Nanobody substitutions against a molybdopterin synthase sulfur carrier subunit

The target is the sulfur carrier subunit of molybdopterin synthase from Aliicoccus persicus.

Target sequence: MKVLLFAGLKQKVGREFIDIPVEQSLEVSALRENIEEIAPTLNGEVYMVAVNENFVRADYRVQKEDTVALIPPVSGG

Starting nanobody: QVQLVESGGGLVQAGGSLRLSCAASGSISSDNLVGWYRQAPGKQRELVAAINGDDYRAYADSVKGRFTLSRDNAKNTVYLQMNSLKPEDTAVYYCNVQADRNYWGQGTQVTVSS

Predicted complex (target, then binder):
């Protein structure tokens, strides 16, 4: 599964995407754990998960074939 | 320094459409993340749509299928096409660019009457 990185996240990892091995599907909460295990520089970073161009919640189940992106929001203004 | 100016807000009946523009005074790199945020009275500001320069777009669930982002690099402008507007879409809409720092526009009011 290819996970796209945007804005400062791309700079922190030094790559435009991360490959996460996924057999079938998993919840976004588990996906976040796997991402941060592979890319520890993302630990503590605030980001939203977008699946197929839609922001999703932690209990959303991502399929192996889905397009995933990490988008850092600007908090508070 | 980049200045952002939103335009295109206004009063519209439910089911109507508006197109918001975010024009930048300085260059916006294709790697800069552009976002539209909105804030209704008494609510926290929320990210409703984001676009990266190669036309990757993401939307909040509440607007997916109704709002469409686009970008005109020649005009240094990002557009938010808002269709099938609902009273719940009433808010001040802000453009944000995440570049060397965060740049914000002044906001444009969108009011959707029932």
């Amino acid at each position: 599964m290819k996970v796209l990185l945007f804005a400062g996240l791309k700079q922190k990892v030094g790559r435009e995407f991360i490959d996460i091995p996924v057999e079938q599907s998993l919840e976004v909460s588990a996906l976040r754990e796997n991402i941060e295990e592979i890319a520890p520089t993302l630990n503590g970073e605030v980001y939203m998960v977008a699946v197929n161009e839609n922001f999703v919640r932690a209990d959303y189940r991502v399929q192996k074939e889905d397009t995933v992106a990490l988008i850092p929001p600007v908090s508070g203004g | 320094q980049v200045q952002l100016v939103e335009s295109g807000g206004g009063l519209v009946q439910a089911g109507g459409s508006l197109r918001l523009s975010c024009a930048a005074s300085g260059s916006i790199s294709s790697d800069n993340l552009v976002g539209w945020y909105r804030q209704a009275p008494g609510k926290q500001r929320e990210l409703v749509a984001a676009i990266n320069g190669d036309d990757y777009r993401a939307y909040a669930d509440s607007v997916k299928g109704r709002f469409t982002l686009s970008r005109d690099n020649a005009k240094n402008t990002v557009y938010l096409q808002m269709n099938s507007l609902k009273p719940e879409d009433t808010a001040v809409y802000y453009c944000n660019v995440q570049a060397d720092r965060n740049y914000w526009g002044q906001g444009t009011q969108v009011t959707v009457s029932s």

The site on the target includes a hydrophobic patch (L4, F6, A50, A69, I71), a loop from N52 to F55, helical K10 and Q11, and the tail from P72 to G77. All structures and binding outcomes here are computed, and none comes from an assay. Nanobody numbering is sequential. Each mutant is built on and compared with the reference, the best design so far, initially the starting nanobody.

Y56F removes the hydroxyl from a CDR2 tyrosine that lies against target L4, F6 and A69. Carrying it, the binder is improved in predicted binding. F56 keeps target F6 and A69 and trades L4 for A50 and I71, while binder D31 gains a backbone hydrogen bond to target A7. This nonpolar patch probably suits a ring without a hydroxyl. The mutant becomes the reference.

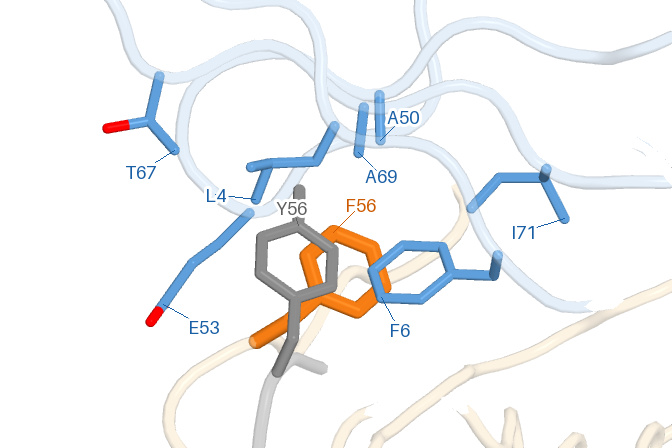
Y56F near target F6, A50, A69 and I71, with the old side chain gray, the new one orange and target residues blue. Dashes in these pictures mark polar contacts in a single prediction; the text follows the consensus of the predictions, so the two can differ.

D31P, L33I and N96P come together. In CDR1, D31 bonds to target A7 and forms a salt bridge with K10, and L33 touches target F6 and I71; N96 in CDR3 grazes target V74. In this mutant, predicted recognition is poorer. P96 rests on V74, but neither P31 nor I33 holds a lasting contact. Losing the salt bridge may contribute, though the three effects cannot be separated.

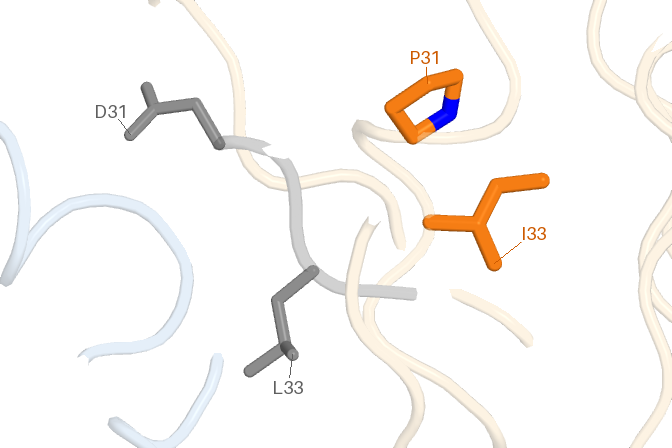
D31P and L33I, with the old binder overlaid on the new pose and no target residue near enough to draw.

Y59F alters a CDR2 residue whose backbone hydrogen-bonds to the backbone of target E53 and F55. Following this substitution, the binder is predicted to bind much more weakly. Those bonds persist, while binder D31 loses its bond to target A7 and binder L33 leaves F6. The local contacts do not explain so large a drop.

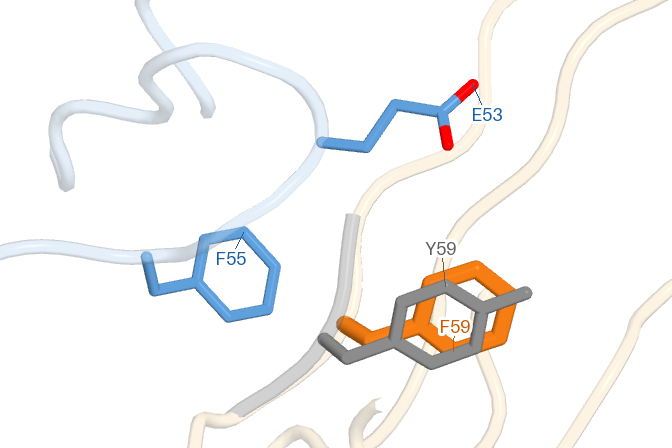
Y59F beside target E53 and F55.

L33Y enlarges the CDR1 leucine that touches target F6 and I71. With it engineered in, the binder is expected to be a far looser partner. No reliable bound arrangement emerges, so new contacts are unknown. The larger ring may be hard to accommodate in this particular reference.

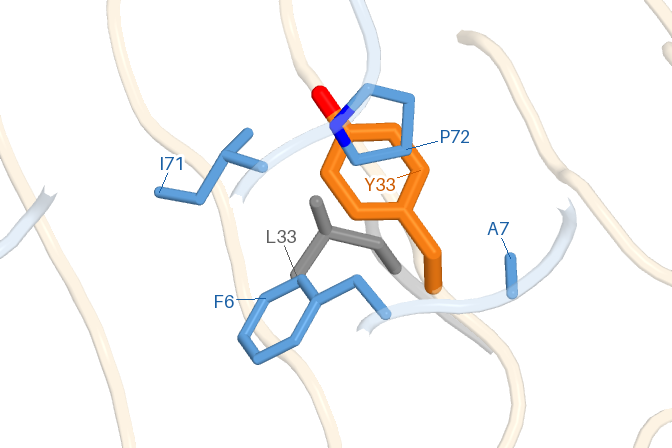
L33Y near target F6, A7, I71 and P72.

A58V, Q98E and N102D are combined. A58 in CDR2 sits against target E53 and F55. In CDR3, Q98 bonds to the backbone of target P72 and touches V74, which N102 only brushes. Carrying all three, the binder is greatly impaired in predicted binding, and its placement is uncertain. Crowding at 58 or an acid beside the nonpolar part of the tail could be responsible, but neither is isolated.

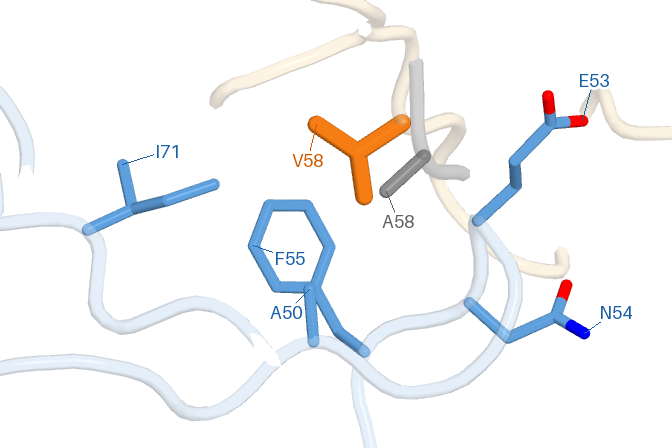
A58V near target E53, N54 and F55.

The next mutant joins N52H, Y59F and N102E. Binder N52 in CDR2 touches target F6, Y59 pairs with the backbone of target E53 and F55, and N102 grazes target V74. In this mutant, computed recognition is better. H52 and F59 keep their partners, while E102 lies along target V74 and S75 and hydrogen-bonds to both the backbone and side chain of S75. Framework R45 also bonds to the backbone of target G76. A firmer hold on the tail is a plausible reason, though no single substitution can be credited, and Y59F alone is unfavorable. All three enter the reference.

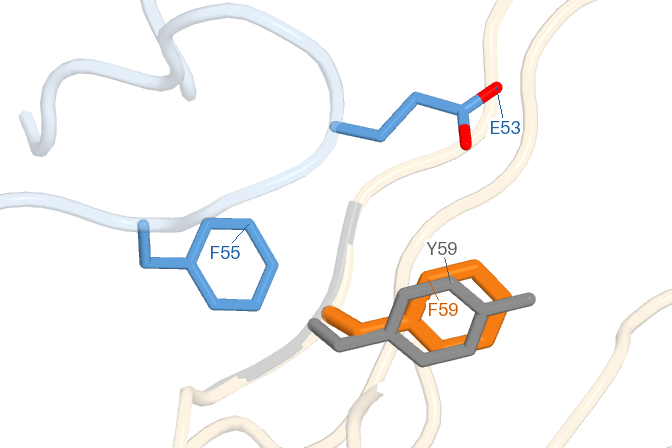
Y59F in the triple mutant, with target E53 and F55.

R57G removes a CDR2 side chain from a position that only skims target E53. Following it, the binder is predicted to bind far more weakly. G57 still skims E53, but binder R45, A50 and Q98 lose contacts with target G76, F55 and P72, respectively. Glycine may loosen the backbone between the contacting residues 56 and 58.

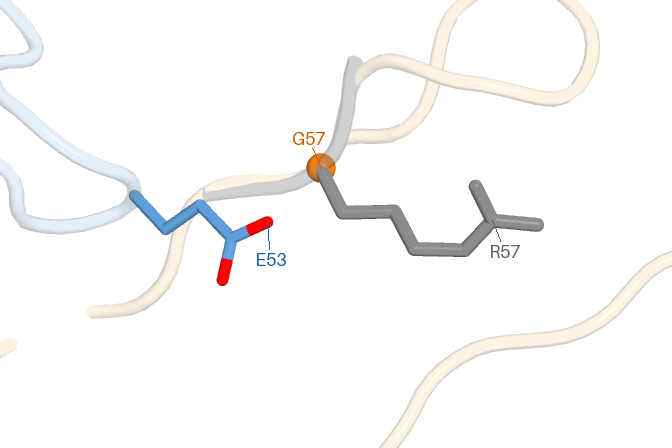
R57G beside target E53.

L33A shortens the leucine that now rests on target F6 and P72. With alanine there, the binder is expected to be a much looser partner. The complex cannot be modelled with confidence; a methyl group is probably too small to cover this nonpolar surface.

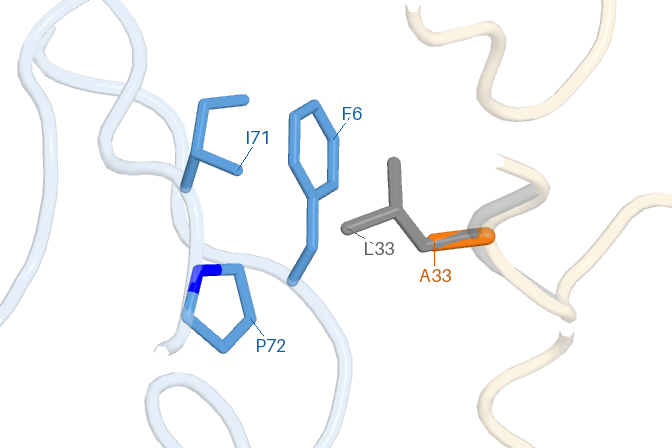
L33A overlaid on the reference pose, with target F6, I71 and P72.

R57H puts a ring in place of the arginine at the edge of target E53. Carrying it, the binder is essentially unchanged in predicted binding, and the reference keeps arginine. Contact with E53 stays marginal, and framework K64 loses a bond to the backbone of target N52. Taken with R57G, this suggests that having a side chain matters more here than its charge.

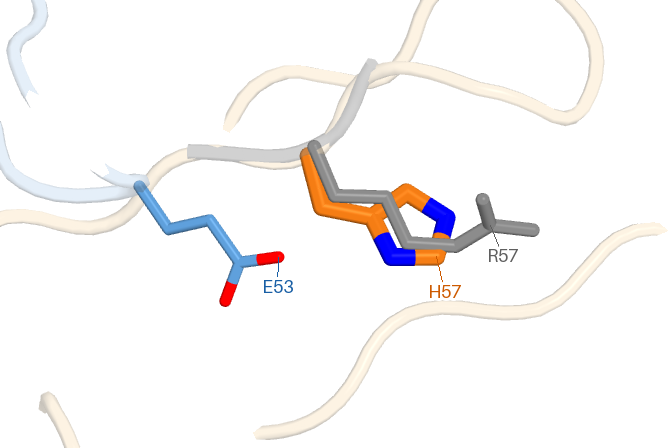
R57H beside target E53.

F56W enlarges the CDR2 ring lying on target F6, A50, A69 and I71. In this mutant, predicted recognition is better. W56 meets the same residues, although binder A50 loses target F55. The broader indole probably covers the hydrophobic patch more fully. W56 is carried forward.

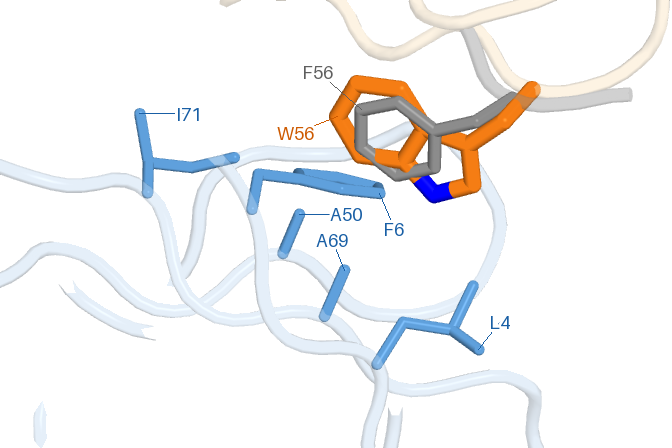
F56W among target L4, F6, A50, A69 and I71.

Q98Y replaces the CDR3 glutamine resting on target P72. Following it, modelled binding is much weaker. Y98 contacts target A7 and G8 instead, and framework W104 loses its hydrogen bond to target S75. The bulky ring seems unable to take glutamine's place beside the tail.

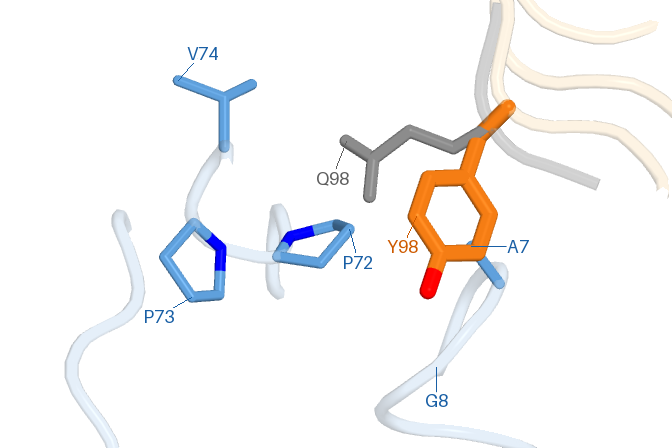
Q98Y near target A7, G8, P72 and V74.

Q98G removes that same side chain from its place against target P72. With glycine engineered in, the binder is predicted to be a far looser partner. G98 makes no persistent contact, and the W104 bond to target S75 again disappears. Glutamine may therefore help seat the tail against the framework.

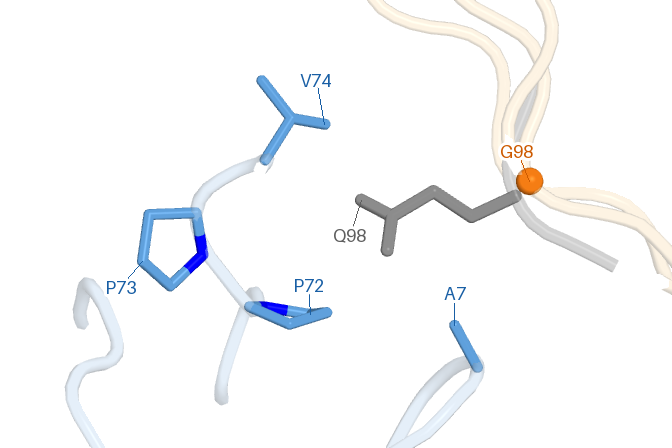
Q98G near target A7, P72, P73 and V74.

L33F, W56F and A58M are made together. L33 touches target F6 and P72, W56 covers the hydrophobic patch, and A58 meets target E53 and F55. Carrying these, the binder is severely impaired in computed binding, with no dependable geometry to inspect. W56F undoes an earlier gain, and both mutants that enlarge A58 fare badly, but each substitution's share is unknown.

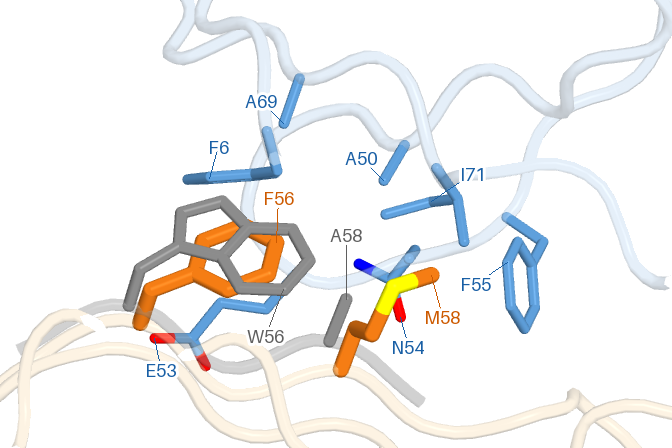
W56F and A58M near target F6, E53, F55 and I71.

L33E puts an acid where leucine meets target F6 and P72. In this mutant, predicted recognition is far poorer, and the binding mode is unresolved. Burying a carboxylate against nonpolar rings would likely be costly, since it must shed water without gaining a partner.

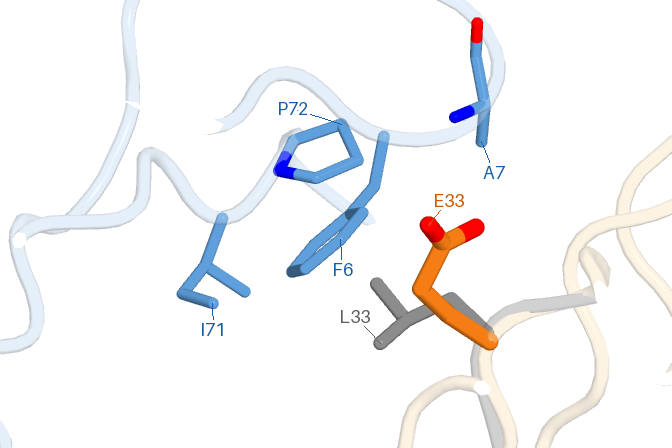
L33E overlaid on the reference pose, with target F6, A7, I71 and P72.

L33Y returns, now in a reference with H52, W56, F59 and E102, where leucine touches target F6 and P72. Following it, the binder is predicted to bind about as strongly as before. Y33 keeps both contacts and adds target I71, while binder A50 and A60 reach target F55. Given its earlier large penalty, tolerance of tyrosine appears to depend on the rest of the interface. The reference keeps leucine.

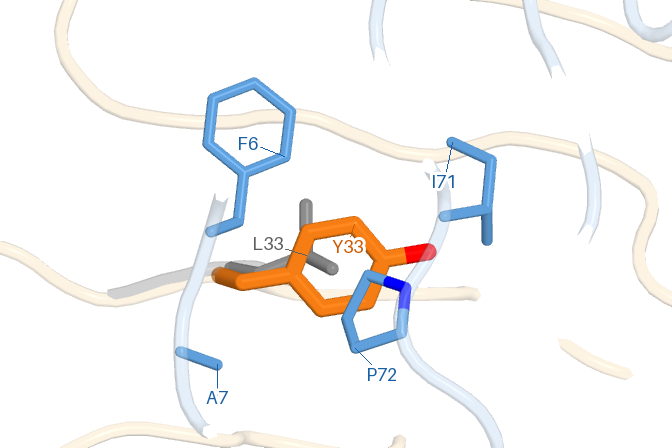
L33Y in the later background, near target F6, A7, I71 and P72.

D100N neutralizes a CDR3 residue in glancing contact with target Q11. With it in place, the binder is expected to be a roughly unchanged partner. N100 hydrogen-bonds to Q11, but at the rim such a bond may simply replace one to water. D100 stays.

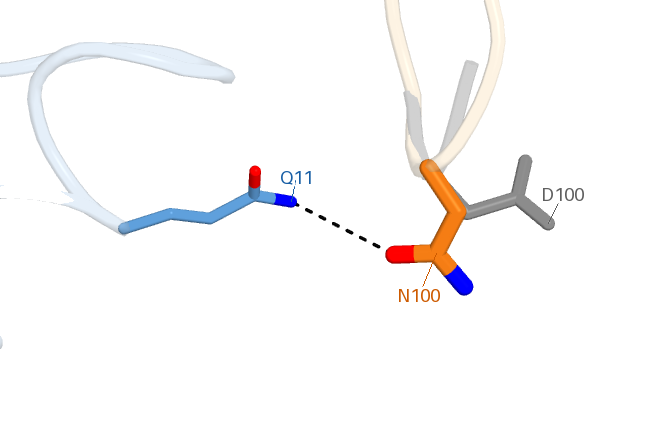
D100N beside target Q11.

W56L exchanges the CDR2 indole on target F6, A50, A69 and I71 for a smaller, branched side chain. Carrying it, the binder is greatly impaired in predicted binding. The model gives no trustworthy placement from which to read new contacts. Leucine is also nonpolar, so the patch probably favors the breadth and flatness of an aromatic ring as well as hydrophobicity.

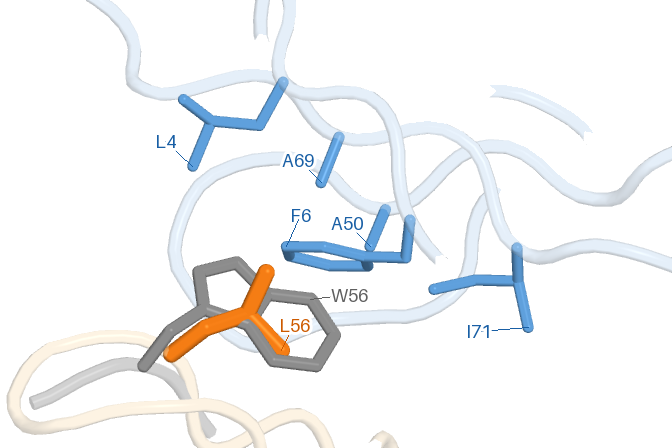
W56L overlaid on the reference pose, with target L4, F6, A50, A69 and I71.

D31Y replaces the CDR1 aspartate that forms a salt bridge with target K10. In this mutant, computed recognition is poorer. Y31 finds no stable partner, and binder W104 loses its bond to target S75. The lost charge pair is the likely cause, consistent with the mutant containing D31P.

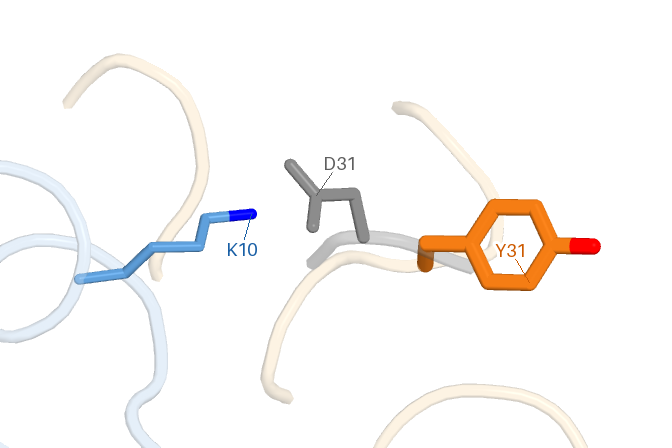
D31Y beside target K10.

The best design overall differs from the starting nanobody by N52H, Y56W, Y59F and N102E. It is predicted to bind far better than the start, and its interface is modelled with confidence.

Final nanobody: QVQLVESGGGLVQAGGSLRLSCAASGSISSDNLVGWYRQAPGKQRELVAAIHGDDWRAFADSVKGRFTLSRDNAKNTVYLQMNSLKPEDTAVYYCNVQADREYWGQGTQVTVSS

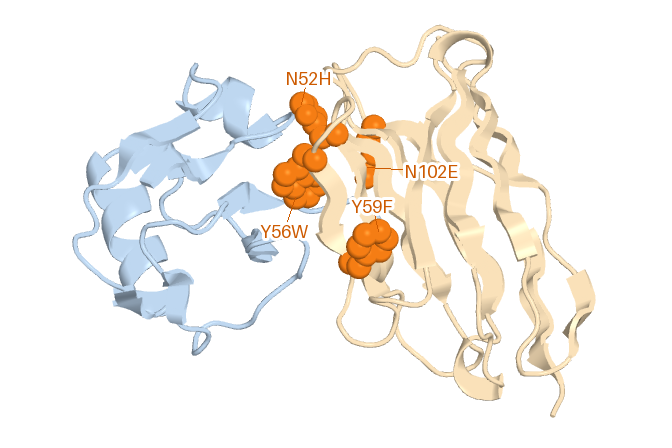
The whole final complex, with the target pale blue, the binder pale orange and the side chains that differ from the start as orange spheres.

Against this target, the predictions favor a broad aromatic side chain at binder position 56 to cover the hydrophobic patch, with tryptophan ahead of phenylalanine and phenylalanine ahead of tyrosine. Leucine suits position 33, against target F6 and P72, where tyrosine is tolerated only in the later background. Along target E53 and F55, the favored arrangement is alanine at 58 and backbone pairing at 59. The tail is held by glutamine at 98, framework Y37 and W104, and glutamate at 102, though E102, H52 and F59 show a benefit only as a group. Aspartate at 31 supplies the charge that pairs with target K10.

The predictions argue against glycine at binder positions 57 and 98, tyrosine at 31 and 98, alanine or glutamate at 33, and leucine at 56. Larger side chains at 58 also look risky, although that evidence comes only from combined substitutions.